# Fitting a nanobody to a charged face of a CASTOR ACT domain-containing protein

A surface rich in lysine and arginine poses an awkward chemical problem. These side chains are long, flexible and well solvated, so a binder must make up for the water it displaces and the motion it restricts. The site on this target, a CASTOR ACT domain-containing protein, combined such residues with a glutamate and a small nonpolar patch.

Target sequence: MNPEDLLINAKAYLWKESFAIIKSDKIPNSAFCVIKDKDETTVIIDQNRLKDIPIKESEKNWKIITLDIIFPMDTIGILSKISGCLAEKGIPIMAISAYSRDHFLIRKNDTRRAVRALELIGITVS

Starting nanobody: DVQLVESGGGLVNPGGSLRLSCAASGRTISDYAMGWFRQAPGKEREFVVAIDNDGDTKDAVSLEGRFTISRDNAKNTVYLQINSLRPEDTAVYYCASPNRPYYDVSDDESDYDYWGQGTLVTVSS

Co-folded model of the target and the binder:
């Protein structure tokens, strides 16, 4: 099954919170996502929950759209289709593939355009 | 159904202050961007100020910060504080909101789906 067929009538949701992407050695329990690589720890977290976190660098004003579909782990092309759709509209994204779902970080001022673009390919965003 | 009802307009002297209210029904405004627009006689409607669910605001640069938006979520009401009133501020003031929550502030009236009927502010000359 190709990715377009899986996305027809797919559901996504826009998170209430606005998020920060930070560099920090502290991993808060409320983090949305933590990436520890060889060089640094990146934390993605509600930007209203930054109190008492030692922050080396931060990028605020991100929104998250979650594609609320559980795909088999070996499904091919979902991320490519979504990122391509948004790229055609000039919308930069950061994508995070979790165990069951994909999440897309969008600049806050791109949110309206991102939602409209996803709706054009058949995704219902709530 | 969503309804927005503005109030607080009236006749004021130059240099005075006025606070307009926009009471909402049919939705909880704390999740939505809310905007104020105005239309002076014979002119196109123009952006004044907006607030989003994060509390971030955007205001029209030409208005020099004299217009402040705030919100009282318990009363489901947004406010427009107008200071240092000038005769050119005479207009009908409209409250507006998009049909989707969690959107950013916008100065483009086409991004707003629900509109009140407006409240008239007259600044004596």
């Amino acid at each position: 099954m190709n990715p377009e067929d899986l996305l027809i009538n797919a559901k996504a949701y826009l998170w209430k919170e606005s998020f920060a992407i930070i560099k920090s050695d502290k991993i808060p329990n409320s983090a949305f996502c933590v990436i520890k690589d060889k060089d640094e720890t990146t934390v993605i977290i509600d930007q209203n929950r930054l109190k008492d976190i030692p922050i080396k660098e931060s990028e605020k004003n991100w929104k998250i759209i979650t594609l609320d579909i559980i795909f088999p782990m070996d499904t091919i092309g979902i991320l490519s289709k979504i990122s391509g759709c948004l790229a055609e509209k000039g919308i930069p994204i950061m994508a995070i593939s979790a165990y069951s779902r994909d999440h897309f970080l969008i600049r806050k001022n791109d949110t309206r355009r991102a939602v409209r673009a996803l709706e054009l390919i058949g995704i219902t965003v709530s | 159904d969503v309804q927005l009802v503005e109030s607080g307009g009236g006749l004021v002297n130059p240099g005075g202050s006025l606070r307009l209210s926009c009471a909402a029904s049919g939705r909880t405004i704390s999740d939505y961007a809310m905007g104020w627009f105005r239309q002076a006689p014979g002119k196109e409607r123009e952006f004044v100020v907006a607030i989003d669910n994060d509390g971030d605001t955007k205001d029209a640069v030409s208005l020099e910060g004299r217009f402040t938006i705030s919100r009282d979520n318990a009363k489901n009401t947004v406010y427009l504080q107008i200071n240092s009133l000038r005769p050119e501020d005479t207009a009908v003031y409209y409250c507006a909101s998009p049909n989707r929550p969690y959107y950013d502030v916008s100065d483009d009236e086409s991004d707003y789906d629900y509109w009140g009927q407006g409240t008239l502010v007259t600044v004596s000359s």

All structures and outcomes here came from predictions of the interface, with no affinity measured. Numbering is sequential along each chain and follows no antibody convention.

In the starting model, the binder's CDR2 loop gathered D52, D54 and D56 around target K108, while D31 in CDR1 paired with target K16. From CDR3, R100 reached target E119, Y102 and Y103 lay against target L14 and its surroundings, and D104 and D111 met target R112. Each candidate was made from, and compared with, the best design so far, called the reference.

## The CDR2 edge and the target helix

The first candidate combined D to N at position 56 with V to P at position 105, and was predicted to be beneficial. Binder residue 56 exchanged its salt bridge to target K108 for a hydrogen bond to target N61, while binder D52 and N53 gained contacts with K108. In CDR3, P105 grazed target N109, where valine had made no lasting contact, and Y103 shifted from target L14 to V115. This comparison could not divide the credit, and both mutations were carried forward.

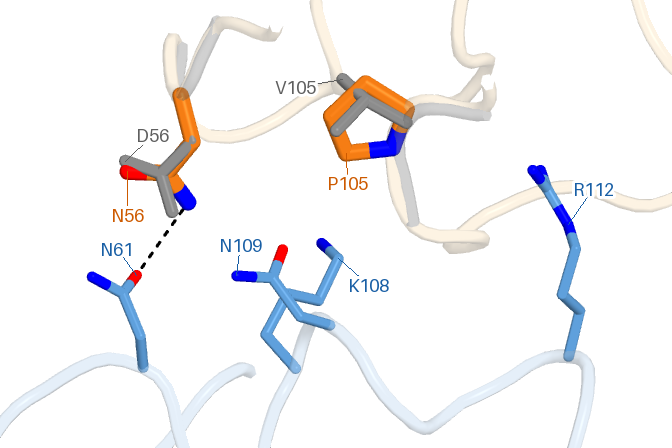
D to N at position 56 and V to P at position 105 near target N61, K108 and N109, with the old binder laid onto the new pose (old side chains gray, new ones orange, target residues blue). Dashes in these pictures mark polar contacts in a single prediction; some don't hold up in repeat predictions, and the text doesn't count them.

Changing Y to M at position 103 was computed to be strongly unfavorable. The CDR3 tyrosine had rested against target T111, R112 and V115, and with methionine the model could not place the binder reliably. A rigid ring may have been needed to steady this particular design, though there were no new contacts to inspect. The reference kept its tyrosine.

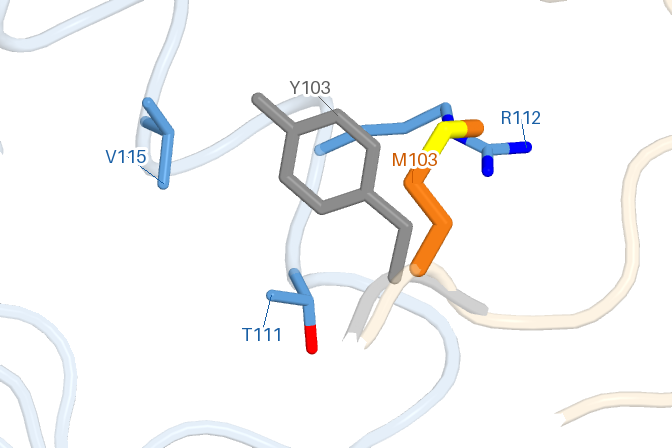
Y to M at position 103, laid onto the earlier design's pose beside target T111, R112 and V115.

With P to D at position 98, the candidate came out ahead in the prediction. The CDR3 proline had only brushed target R112, whereas aspartate formed a salt bridge with it. Binder Y102 also gained a backbone hydrogen bond to target K63, and Y103 regained target L14. A carboxylate complements arginine in both charge and hydrogen bonding, which plausibly explained the gain. This candidate became the reference.

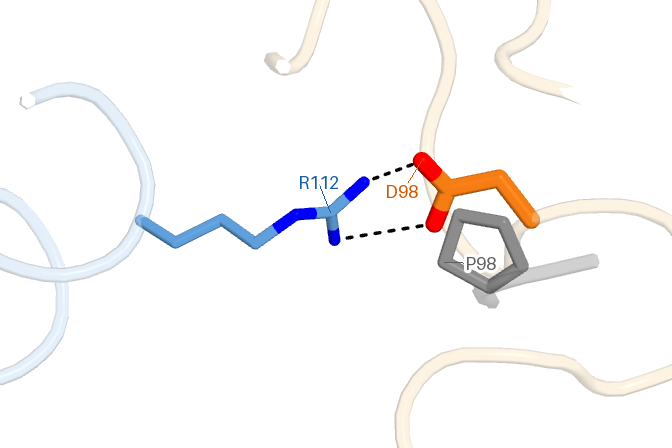
P to D at position 98, with target R112.

The mutation of A to V at position 33, in CDR1, was predicted to be neutral. Both side chains made only glancing contact with target R112, so the added methyl groups apparently found little to bury. The backbone hydrogen bond from binder Y102 to target K63 disappeared without evident cost. Alanine was retained.

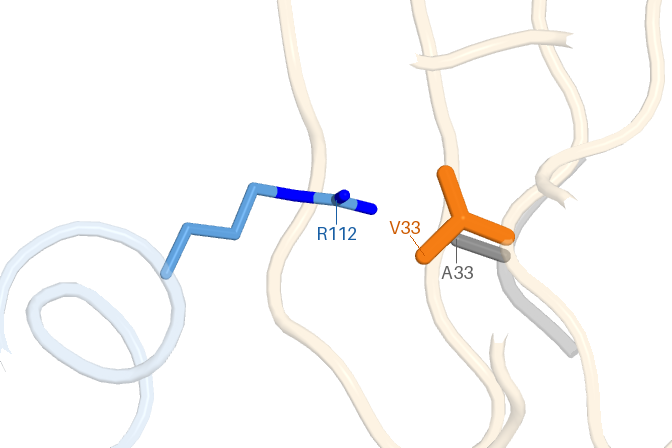
A to V at position 33, with target R112.

## CDR3 between target K16 and R112

Replacing Y with W at position 102 left the prediction essentially level. Tryptophan lay against target K16 as tyrosine had, although the backbone hydrogen bond to target K63 was lost. Either ring can cover the hydrocarbon stretch of a lysine, and the larger one seemed to offer nothing extra. The reference was unchanged.

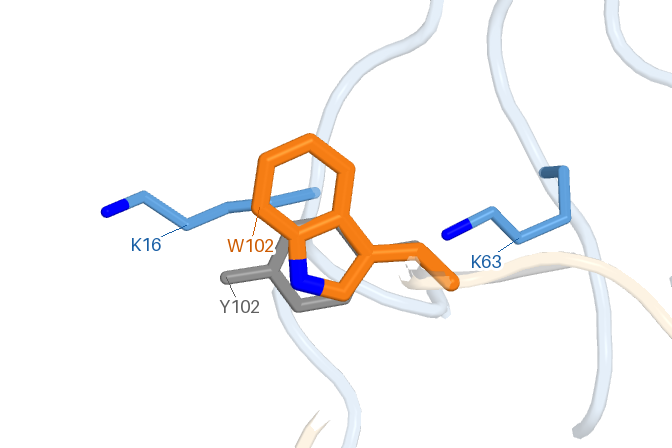
Y to W at position 102, with target K16 and K63.

A candidate with D to S at position 104 was far less likely to bind, by the model. The aspartate had nestled among target K108, N109, T111 and R112, forming a salt bridge with R112 and hydrogen bonds involving both backbones. With serine, no dependable pose emerged. Aspartate suits the exposed backbone amides near the start of a helix, and serine probably lacked the reach and charge to substitute. D104 stayed.

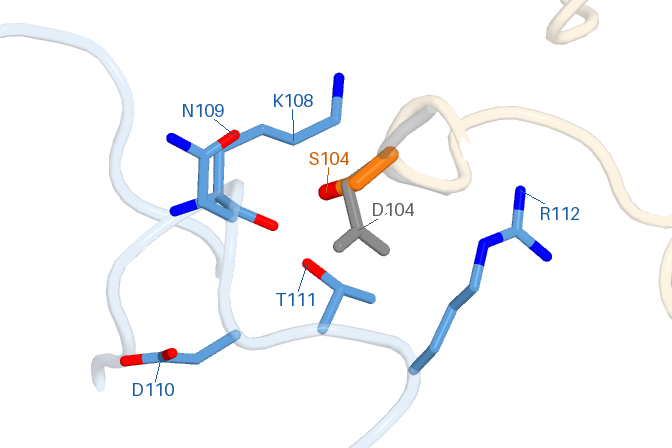
D to S at position 104, laid onto the earlier design's pose beside target K108 through R112.

The change of Y to F at position 102 was predicted to be harmless, but brought no gain. Phenylalanine preserved both the contact with target K16 and the backbone hydrogen bond to target K63. Together with the tryptophan result, this suggested that the tyrosine hydroxyl was dispensable. The reference kept Y102.

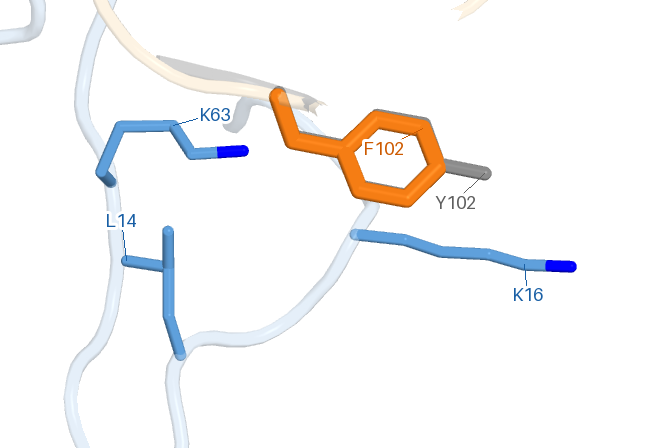
Y to F at position 102, with target L14, K16 and K63.

Next, Y to M at position 103 was made in the current reference and was computed to be favorable. Methionine fitted against target T111, R112 and V115, giving up the tyrosine's contact with L14, while binder Y102 lost its bond to target K63. The contacts alone did not explain the gain.

The only sequence difference from the earlier methionine candidate was binder D98. Its salt bridge may have secured the loop enough for a flexible nonpolar side chain to settle against the helix. A mutation's predicted effect thus depended on its background. M103 was carried forward.

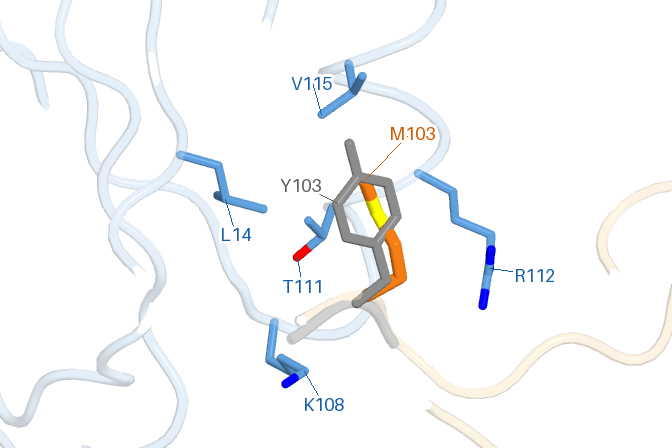
Y to M at position 103, with target L14, T111, R112 and V115.

## Around target K108 and R112

Mutating D to L at position 54 was predicted to be strongly deleterious. The CDR2 aspartate had offered a hydrogen bond to target S18 and a salt bridge to K108, whereas leucine merely leaned on target E17 and S18. Binder D52 and N53 also lost contacts with K108, and M103 left target T111. New contacts with target K16, L14 and V115 evidently did not compensate for the disturbed polar network, and leucine was not kept.

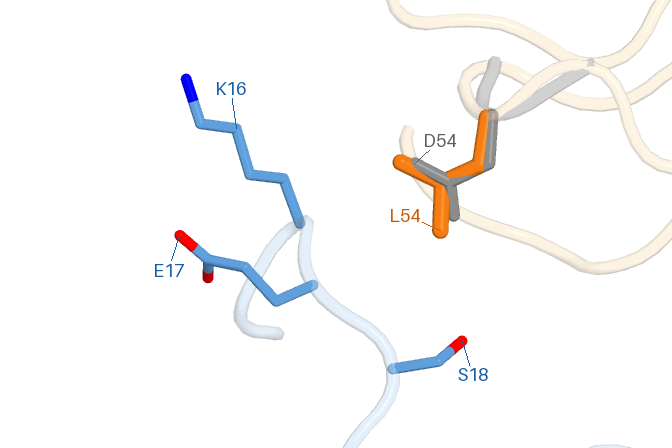
D to L at position 54 near target K16, E17 and S18, with the old binder laid onto the new pose.

The candidate carrying D to E at position 98 came out behind in the prediction. Glutamate still formed the salt bridge with target R112, so the contacts showed no clear cause. Its extra methylene may have imposed poorer geometry or a greater cost of ordering the side chain. D98 remained.

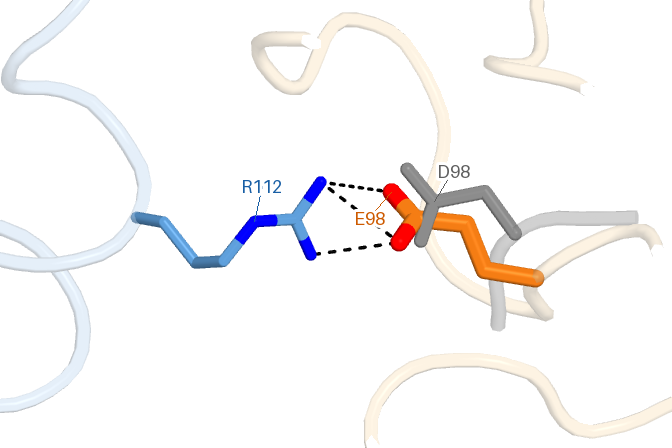
D to E at position 98, with target R112.

Changing N to D at position 56, back to the starting residue, was computed to be highly unfavorable. A salt bridge to target K108 replaced the hydrogen bond to target N61. Binder D54 gained close contact with K108, but D52 lost its snug fit there and N53 its hydrogen bond. Another carboxylate may have crowded an already acidic loop. This reversal isolated the value of N56, which was retained, while leaving the contribution of P105 unknown.

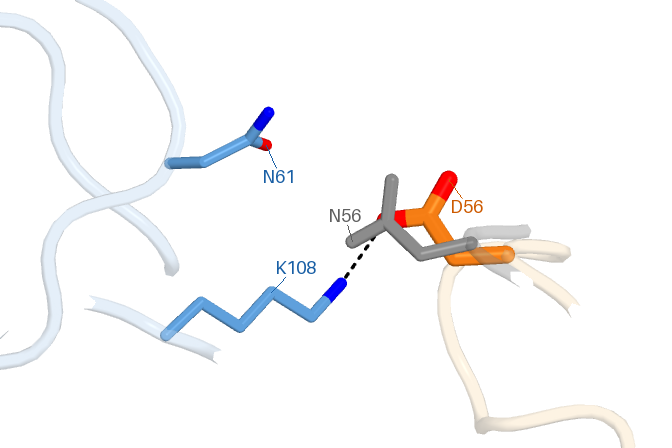
N to D at position 56, with target N61 and K108.

With D to Y at position 52, the nanobody became much less likely to bind, by the model. Aspartate had sat against target K108 and paired with its charge, while tyrosine only skimmed target K16. Binder N53 and D54 lost their hydrogen bonds to target K108 and S18, and D104 lost contact with target N109. Despite gains elsewhere, including a salt bridge from binder D31 to target K16, the bulky neutral ring seemed to disorganize CDR2. It was not adopted.

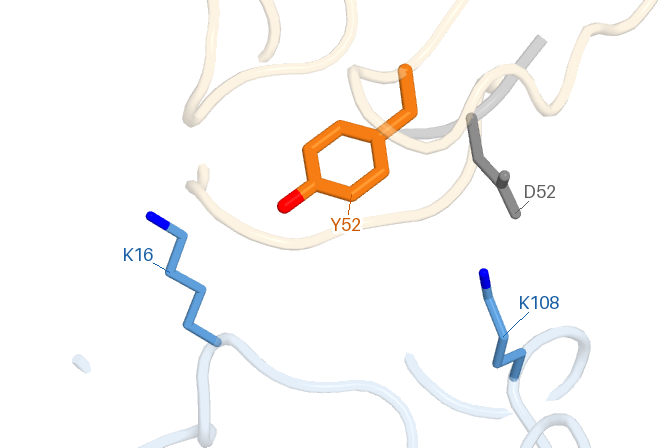
D to Y at position 52, with target K16 and K108.

## Along the helix, from target E119 to K108

Together, N to R at position 99 and R to G at position 100 were predicted to be harmful. Neither residue at CDR3 position 99 engaged the target steadily. Glycine lost R100's salt bridge to target E119 and its hydrogen bond to the backbone of target V125. That loss was the likeliest cause, although the mutations were not separated. Neither was kept.

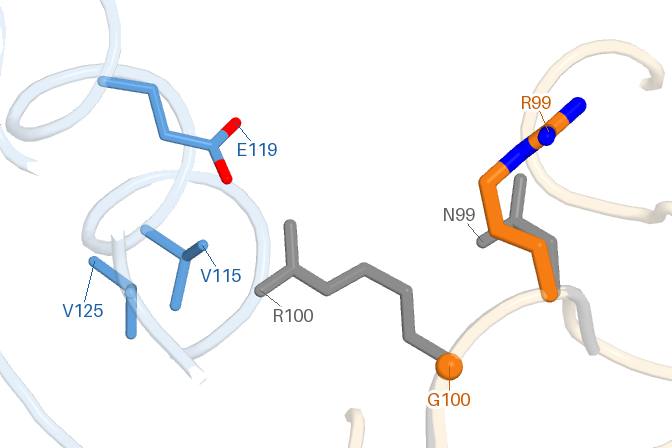
N to R at position 99 and R to G at position 100, with target V115, E119 and V125.

The mutation of D to E at position 54 was computed to be unfavorable. Glutamate kept the hydrogen bond to target S18 and the salt bridge to K108, and binder M103 gained contact with target L14. Nothing in these contacts accounted for the decline, though a longer side chain may have made the same bonds under strain. The reference kept D54.

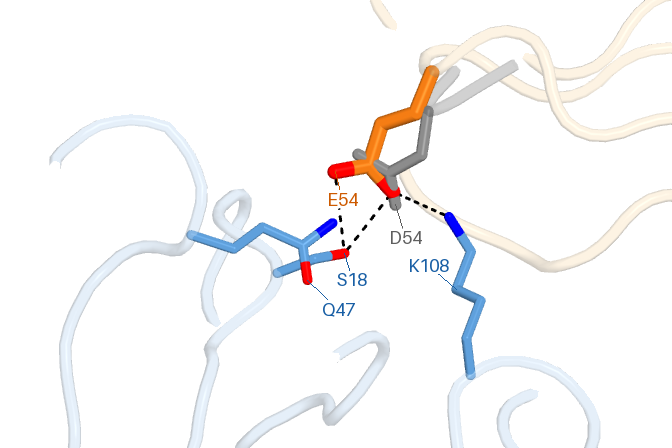
D to E at position 54, with target S18, Q47 and K108.

Combining D to V at position 54 with M to Q at position 103 put the candidate far behind in the prediction, and its placement was too uncertain to interpret. Valine removed the carboxylate that had engaged target S18 and K108, while glutamine introduced a polar amide where methionine had met target T111, R112 and V115. Either or both could have been responsible, and both were dropped.

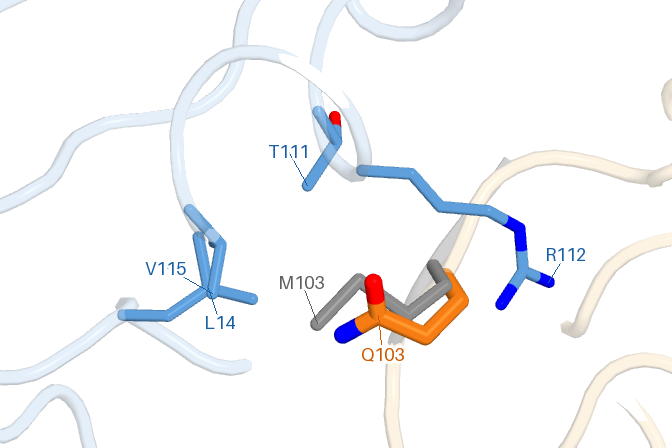
M to Q at position 103, laid onto the earlier design's pose beside target L14, T111, R112 and V115.

The pairing of A to E at position 33 with P to K at position 101 was predicted to be deleterious. Glutamate turned a marginal CDR1 contact with target R112 into a salt bridge. In CDR3, lysine scarcely reached target L14, like proline before it, and M103 lost contact with target V115. Removing proline may have loosened the loop, or the acids around R112 may have become crowded. The reference stood.

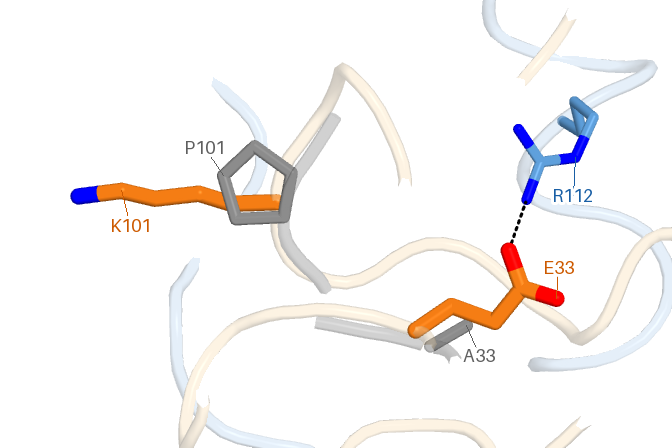
A to E at position 33 and P to K at position 101, with target R112.

## The whole interface

The best design carried D to N at position 56, P to D at position 98, Y to M at position 103 and V to P at position 105. It came out far ahead of the starting nanobody in the prediction, with a confidently modelled interface.

Final sequence: DVQLVESGGGLVNPGGSLRLSCAASGRTISDYAMGWFRQAPGKEREFVVAIDNDGNTKDAVSLEGRFTISRDNAKNTVYLQINSLRPEDTAVYYCASDNRPYMDPSDDESDYDYWGQGTLVTVSS

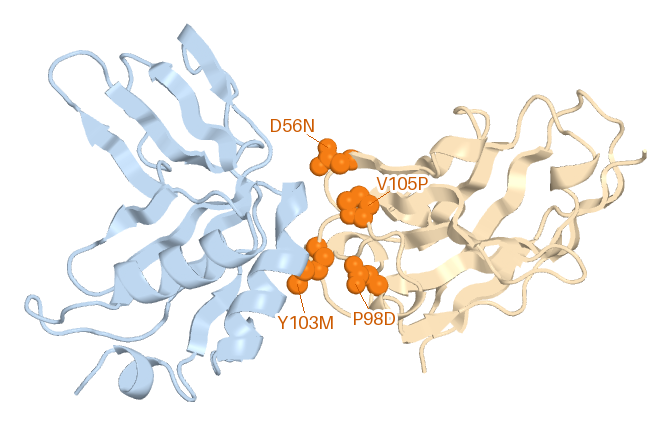
The final complex, with the target pale blue, the binder pale orange and side chains that differ from the start as orange spheres.

The predictions favored short acids placed precisely around target K108 and R112. In the binder's CDR2, that meant aspartates at 52 and 54, supported by N53 and by a neutral N56 facing target N61. In CDR3, it meant aspartates at 98 and 104, with the unvaried D111 reaching target R116 and, probably, an arginine at 100 for target E119. Binder position 102 accepted each aromatic ring tried against target K16, while position 103 favored methionine against the helix only once D98 was present.

The predictions argued against bulky neutral replacements at binder positions 52 and 54, serine at 104, glutamate at 54 or 98, and an extra acid at 56. On this basic surface, the position and reach of a negative charge appeared to matter more than simply adding another.